Student: The target is a TGS domain-containing protein from a Thermoplasmatales archaeon, possibly just one domain of it.

Target sequence: MKIQVKTLPENTIKEYSIQKSSTIEKLFKQMKLKPDAVIALRNNQPIPLTETLQENEEITIIKIASGG

Starting binder, a minibinder: SKIKRFYRIFLKLIKAIEINPDVSFEKTRKFLEDELEPMGVSDDFIDDVMDLLREFVEEFKKIPDKNEETKTKIRNKYLDKLKNVIRKHFQ

Computed backbone of the complex, before any changes:
Amino acid sequence: MKIQVKTLPENTIKEYSIQKSSTIEKLFKQMKLKPDAVIALRNNQPIPLTETLQENEEITIIKIASGG
Amino acid sequence: SKIKRFYRIFLKLIKAIEINPDVSFEKTRKFLEDELEPMGVSDDFIDDVMDLLREFVEEFKKIPDKNEETKTKIRNKYLDKLKNVIRKHFQ
């Protein structure tokens, strides 16, 4: 299945192919993102690592600067 | 460290609110509960953190110019408030 991922602060959108029923955590692993350094949003609301992704949706990932 | 993780989770939520201050506090509380579950925090701690987030949303919406200086100032204010909440629950 396909999803659109918007990454901030870069403000880039990329398409990802993932397995059906994949979670946010699995997406982070595929993107090689540390879960502790990012937060995912759906419809501008935070979603937990256990949340299942939906086909053709847009997810926003905000990267948190280290040193915070 | 539990303390560093509290600050990271709070900062993640602050950054999400800066993108859209019109957040669902129900979904935000659920996110907090899920992120903090392994650490065994009390409902009272989660309540206090949610109170800070509600205050932040109200104050952030009132800022007329949301430049990086004003955003940094309000973040630091609420990080200081979080320090007091942490001290209340984790002497």

Where is the site?

Tutor: It spans the target's hydrophobic strand residues Leu8, Val38, Ile39, Leu41 and Ile62, the loop from Asn44 to Thr50, helical Pro35 and Asp36, and loop residues Ile64 and Ala65. All structures and binding effects here are computed, not measured in a laboratory.

Student: Each round makes replacements in the binder, beginning from the running best. I'm deciding whether to order Asp34Ser. Does it bind better or worse than the start?

Tutor: Better, by prediction, so it becomes the running best. Both side chains rest against target Pro48, leaving the gain unexplained by contacts. A small, neutral group may suit that nonpolar ring better than a charge.

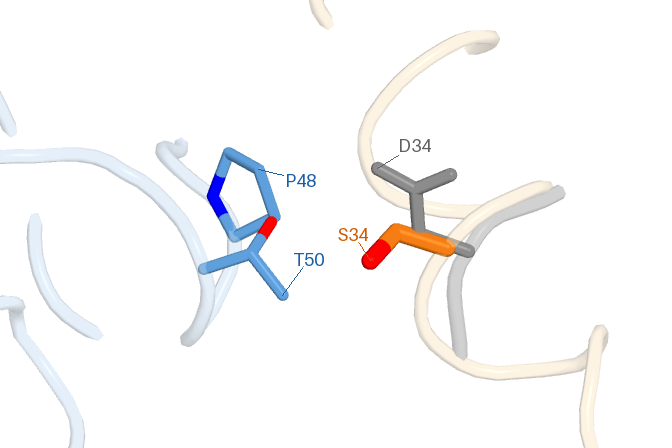
Asp34Ser near target Pro48 and Thr50, with the old side chain gray, the new one orange and target residues blue. Dashes in these pictures mark polar contacts in a single prediction; only those that persist from model to model count as bonds in the text.

Student: Judge Lys4Arg: does binding drop?

Tutor: No, predicted binding holds steady. Neither side chain keeps contact with the target, and Lys4 stays.

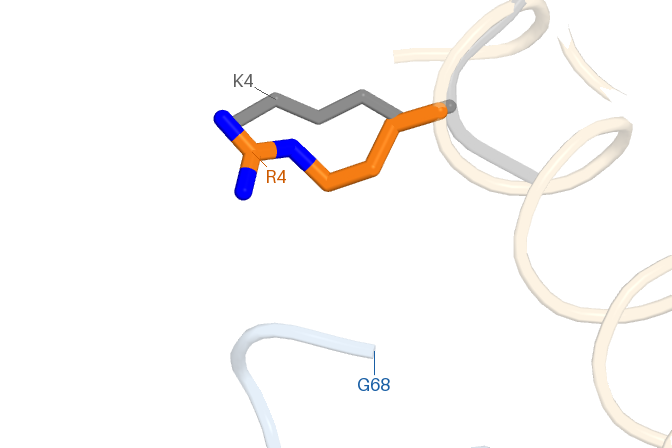
Lys4Arg with target Gly68.

Student: Is Leu13Tyr worse than the running best?

Tutor: Yes, it is predicted to be far worse. Binder Leu13 sits against target Pro46, whereas with tyrosine the binder finds no reliable placement. The aromatic ring may not fit there.

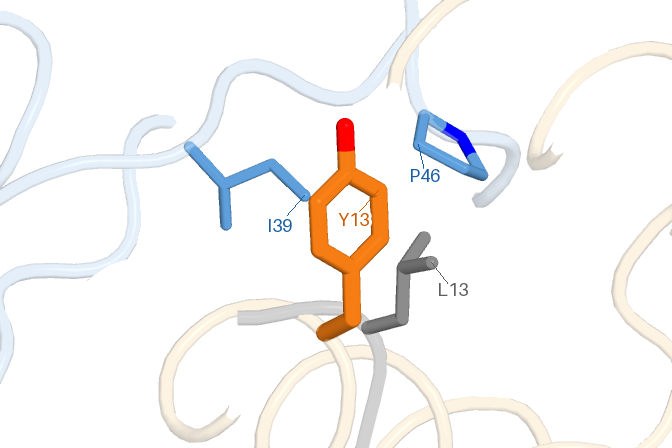
Leu13Tyr with target Ile39 and Pro46.

Student: Would Lys12Val+Ala16Met+Asp22Thr+Ser34Asp hurt how the binder sticks?

Tutor: Yes, it's predicted to hurt badly, leaving the binding arrangement uncertain. Valine cannot make binder Lys12's side-chain hydrogen bonds to the backbone of target Pro35 and Val38. Methionine might crowd target Ile39, Leu41 and Ile62, which alanine only grazes. The set also undoes Asp34Ser, so no single replacement can be blamed.

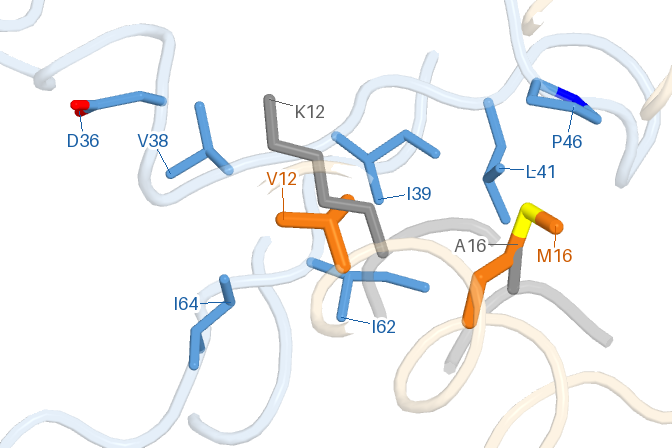
Lys12Val and Ala16Met with target Asp36, Val38, Ile39, Leu41 and Ile62.

Student: Should I expect better or worse binding from Phe31Tyr?

Tutor: Better; predicted binding improves, and it is carried forward. Either ring lies against target Ile39, Pro46, Ile47 and Pro48. Nearby, binder Ser34 gains a hydrogen bond to target Thr50, while binder Glu35 meets target Pro48 and hydrogen-bonds to the Leu49 backbone. Binder Lys12 loses touch with target Asp36. Tyrosine may help by settling the second helix against the loop.

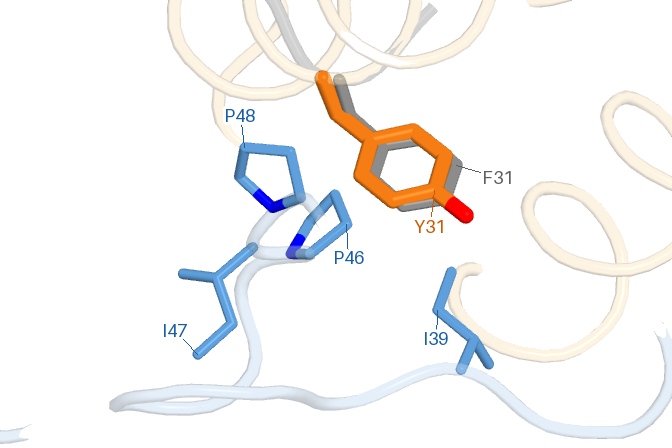
Phe31Tyr with target Ile39, Pro46, Ile47 and Pro48.

Student: Does binding drop with Leu13Asn?

Tutor: Yes, predicted binding drops steeply. Leucine's contact with target Pro46 gives way to no dependable arrangement. Asparagine is near leucine's size but polar, so together with tyrosine this suggests that both shape and hydrophobicity matter.

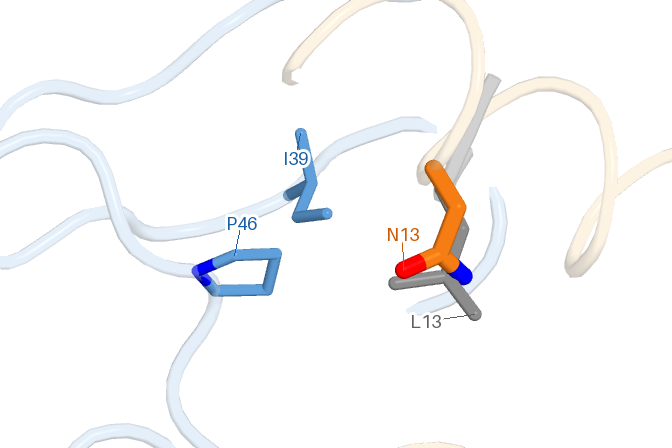
Leu13Asn with target Ile39 and Pro46.

Student: Is Ile19His worse at binding?

Tutor: No, it is predicted to be better, and becomes the running best. Isoleucine touches target Ile62; histidine also reaches Leu8 and Leu41 and hydrogen-bonds to Asn44. Binder Asn20 gains a bond to that asparagine's backbone too. A ring with polar nitrogens seems suited to this border between hydrophobic strands and a polar loop.

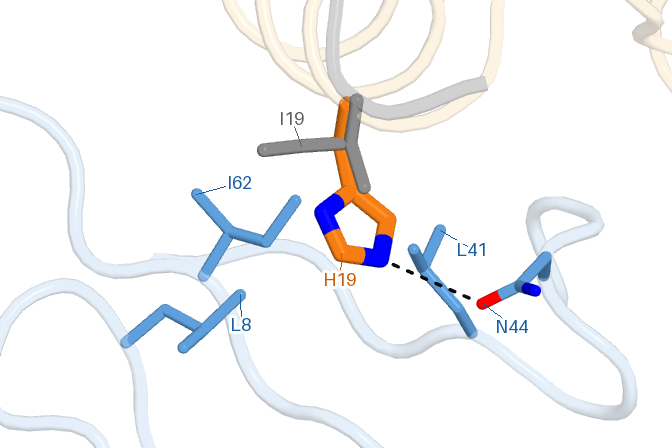
Ile19His with target Leu8, Leu41, Asn44 and Ile62.

Student: Would Lys2Met+Thr28Val+Leu36Thr+Leu79Met hurt?

Tutor: No, it should help, according to the prediction, and the whole set is kept. Binder position 28 skims target Pro46 before and after, and the others make no lasting contact. The interface offers no explanation, and none earns individual credit.

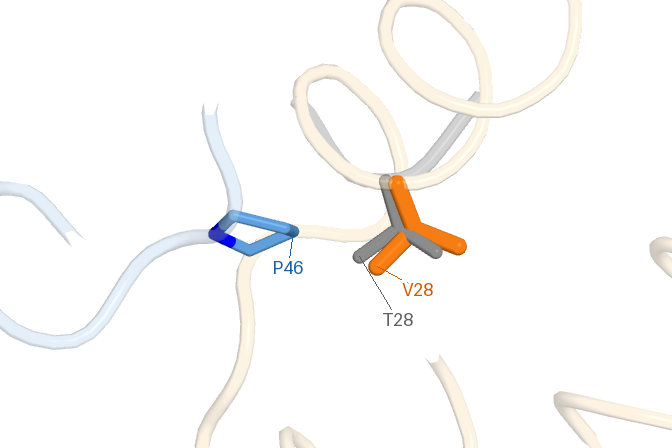
Thr28Val with target Pro46.

Student: I'm considering ordering Arg5Asn+Arg8Tyr+His19Thr+Ser34Trp. Better or worse?

Tutor: Worse; predicted binding falls sharply. Thr19 keeps target Ile62 but loses Leu41 and the hydrogen bond to Asn44. Trp34 keeps target Pro48 but loses the bond to Thr50. Binder Tyr8 settles against target Asp36 and Gly67, binder Val28 against target Pro46, and position 5 still only brushes Asp36. The added packing apparently cannot offset the losses, though their separate costs are unknown.

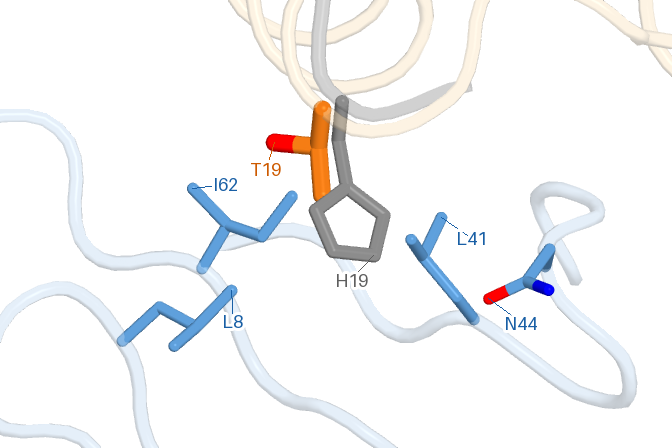
His19Thr with target Leu8, Leu41, Asn44 and Ile62.

Student: Judge Leu13Phe+Lys15Glu+Ala16Lys+Lys27Glu: does binding drop?

Tutor: Yes, drastically in the prediction, with no trustworthy placement. Beforehand, binder Leu13, Lys15 and Lys27 touch target Pro46, Ile64 and Gln45, respectively. Another aromatic at 13 is suspect, as is a long, charged Lys16 facing hydrophobic strands, but these effects cannot be separated from the charge reversals.

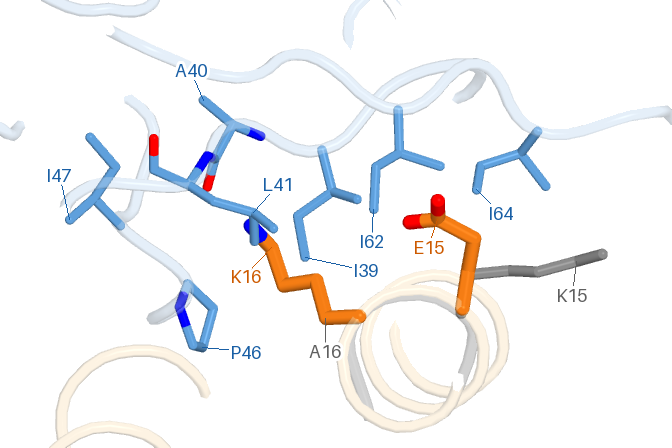
Ala16Lys and Lys15Glu, laid onto the earlier design's pose, with target Ile39, Leu41, Ile62 and Ile64.

Student: Is Ser24Asp worse than the running best?

Tutor: No, it is predicted to be equivalent, so Ser24 stays. Both residues hydrogen-bond to target Gln45 through their own backbone, which probably explains the tolerance. Binder Asp22 gains a backbone bond to Gln45, and binder Val28 closes on target Pro46, without evident benefit.

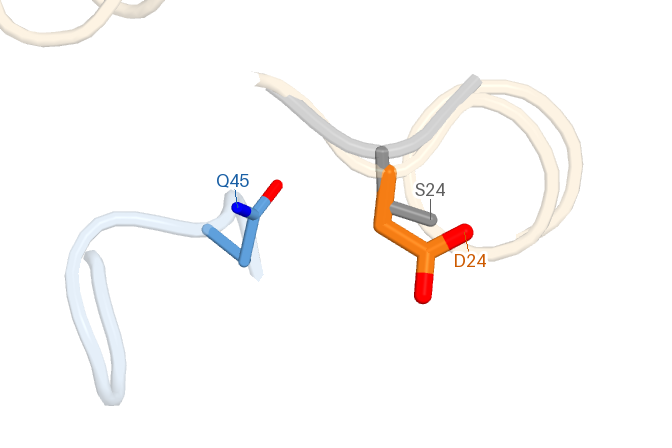
Ser24Asp with target Gln45.

Student: Would Lys15Ile hurt?

Tutor: No, likely no real effect on predicted binding, and Lys15 remains. Both lean on target Ile64, so lysine's hydrocarbon stretch may already supply what that contact needs.

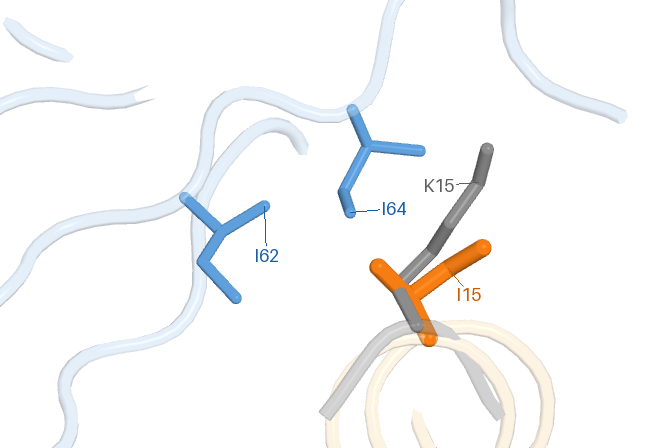
Lys15Ile with target Ile62 and Ile64.

Student: If I order Asn20Pro, should it bind better or worse?

Tutor: Much worse, by prediction. Binder Asn20 nestles against target Asn44 and hydrogen-bonds to its backbone. Proline loses both interactions, and binder His19 loses its bond to Asn44 too, although binder Pro21 now touches that residue. Proline donates no hydrogen bond and stiffens the backbone, which plausibly disrupts this loop.

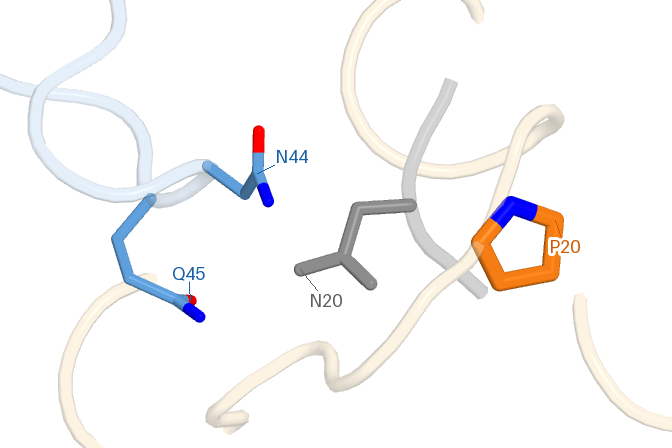
Asn20Pro with target Asn44 and Gln45.

Student: On the present running best, does Lys4Arg lower binding?

Tutor: No, predicted binding again holds steady. The position still lacks a stable target contact, and lysine stays.

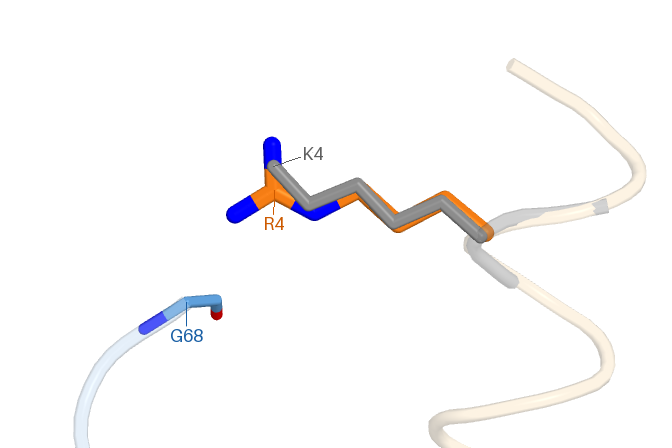
Lys4Arg with target Gly68.

Student: Is Val57Gln worse at binding?

Tutor: No, it is computed to be equivalent and is not kept. Neither residue engages the target from the binder's third helix.

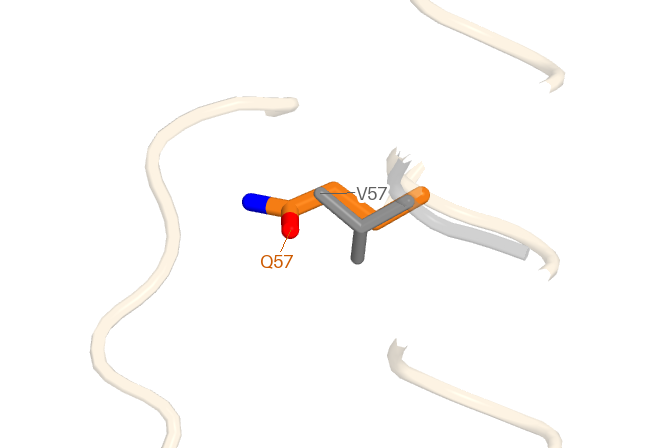
Val57Gln, with no target residue close enough to draw.

Student: Would Lys73Arg hurt?

Tutor: No real effect is expected, so Lys73 stays. This exchanges positive side chains in the binder's fourth helix, away from the target.

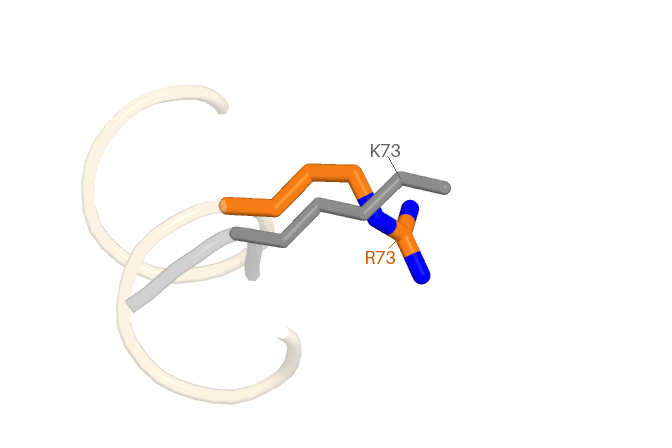
Lys73Arg, with no target residue near enough to show.

Student: How about ordering Lys71His: better or worse?

Tutor: Neither; predicted binding is about the same, and it is not adopted. Position 71 stays clear of the target. Elsewhere, binder Arg8 comes against target Asp36, to no apparent advantage.

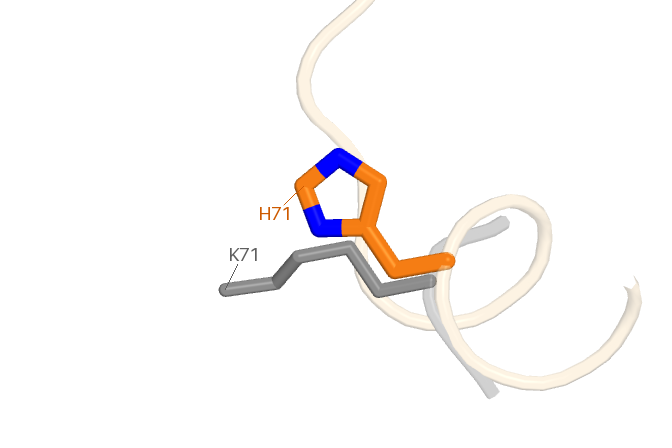
Lys71His, with no target residue within drawing range.

Student: Judge Arg8Lys+Leu13Met+Val23Leu+Val28Thr: does binding drop?

Tutor: Yes, predicted binding drops. Met13 gives up leucine's packing on target Pro46 and merely grazes Ile39. Lys8 rests on target Asp36, which arginine only skims, while positions 23 and 28 remain in light contact with the target loop. Losing Leu13 fits earlier rounds, but it isn't isolated here.

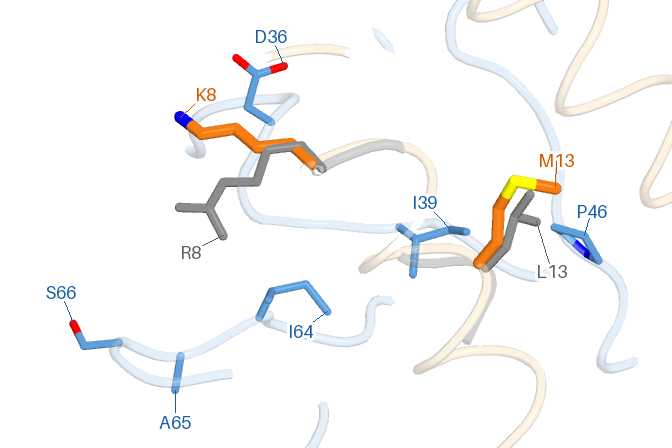
Arg8Lys and Leu13Met with target Asp36, Ile39, Pro46 and Ile64.

Student: Is Arg5Tyr worse than the running best?

Tutor: No, it is predicted to be equivalent, and Arg5 stays. Its starting salt bridge to target Asp36 has already faded to a glancing touch, so tyrosine, which makes no steady contact, probably has little to lose.

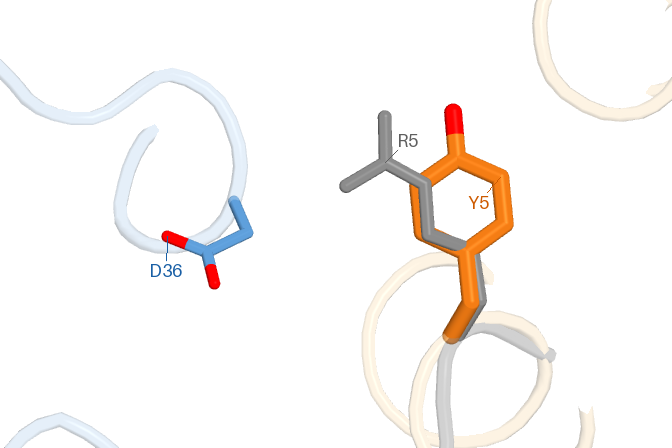
Arg5Tyr with target Asp36.

Student: Which design is best overall?

Tutor: The one carrying Asp34Ser, Phe31Tyr, Ile19His and Lys2Met+Thr28Val+Leu36Thr+Leu79Met. It is predicted to bind far better than the start, with a confidently modelled interface.

Final sequence: SMIKRFYRIFLKLIKAIEHNPDVSFEKVRKYLESETEPMGVSDDFIDDVMDLLREFVEEFKKIPDKNEETKTKIRNKYMDKLKNVIRKHFQ

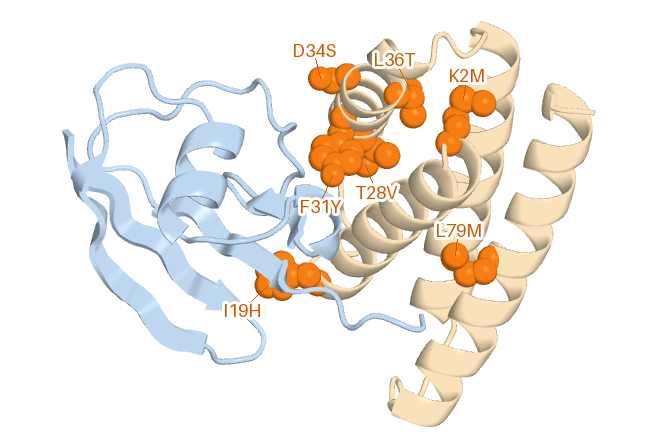
The final complex, with the target pale blue, the binder pale orange and side chains that differ from the start as orange spheres.

Student: What does this target want from a binder?

Tutor: The predictions favor hydrophobic packing bordered by hydrogen bonds. Target Pro46 is best served by leucine at binder position 13, and the surface from Ile39 to Pro48 by tyrosine at 31. Histidine at 19 covers target Leu41 and Ile62 and joins binder Asn20 in bonding to target Asn44. A small, neutral serine at 34 reaches target Thr50, beside binder Glu35 bonding to the backbone of target Leu49.

Binder Lys12 bonds to the backbone of target Pro35 and Val38, though it is never replaced alone. Binder Leu11 and Lys15 cover target Ile64, while binder Lys27 and the backbone at 24 meet target Gln45. Positions 15 and 24 tolerate the replacements tried.

The predictions argue against aromatic or polar residues at 13, proline at 20 and, less certainly, long side chains at 16. Single replacements away from the interface change little, and the best design does without the starting salt bridges to target Asp36.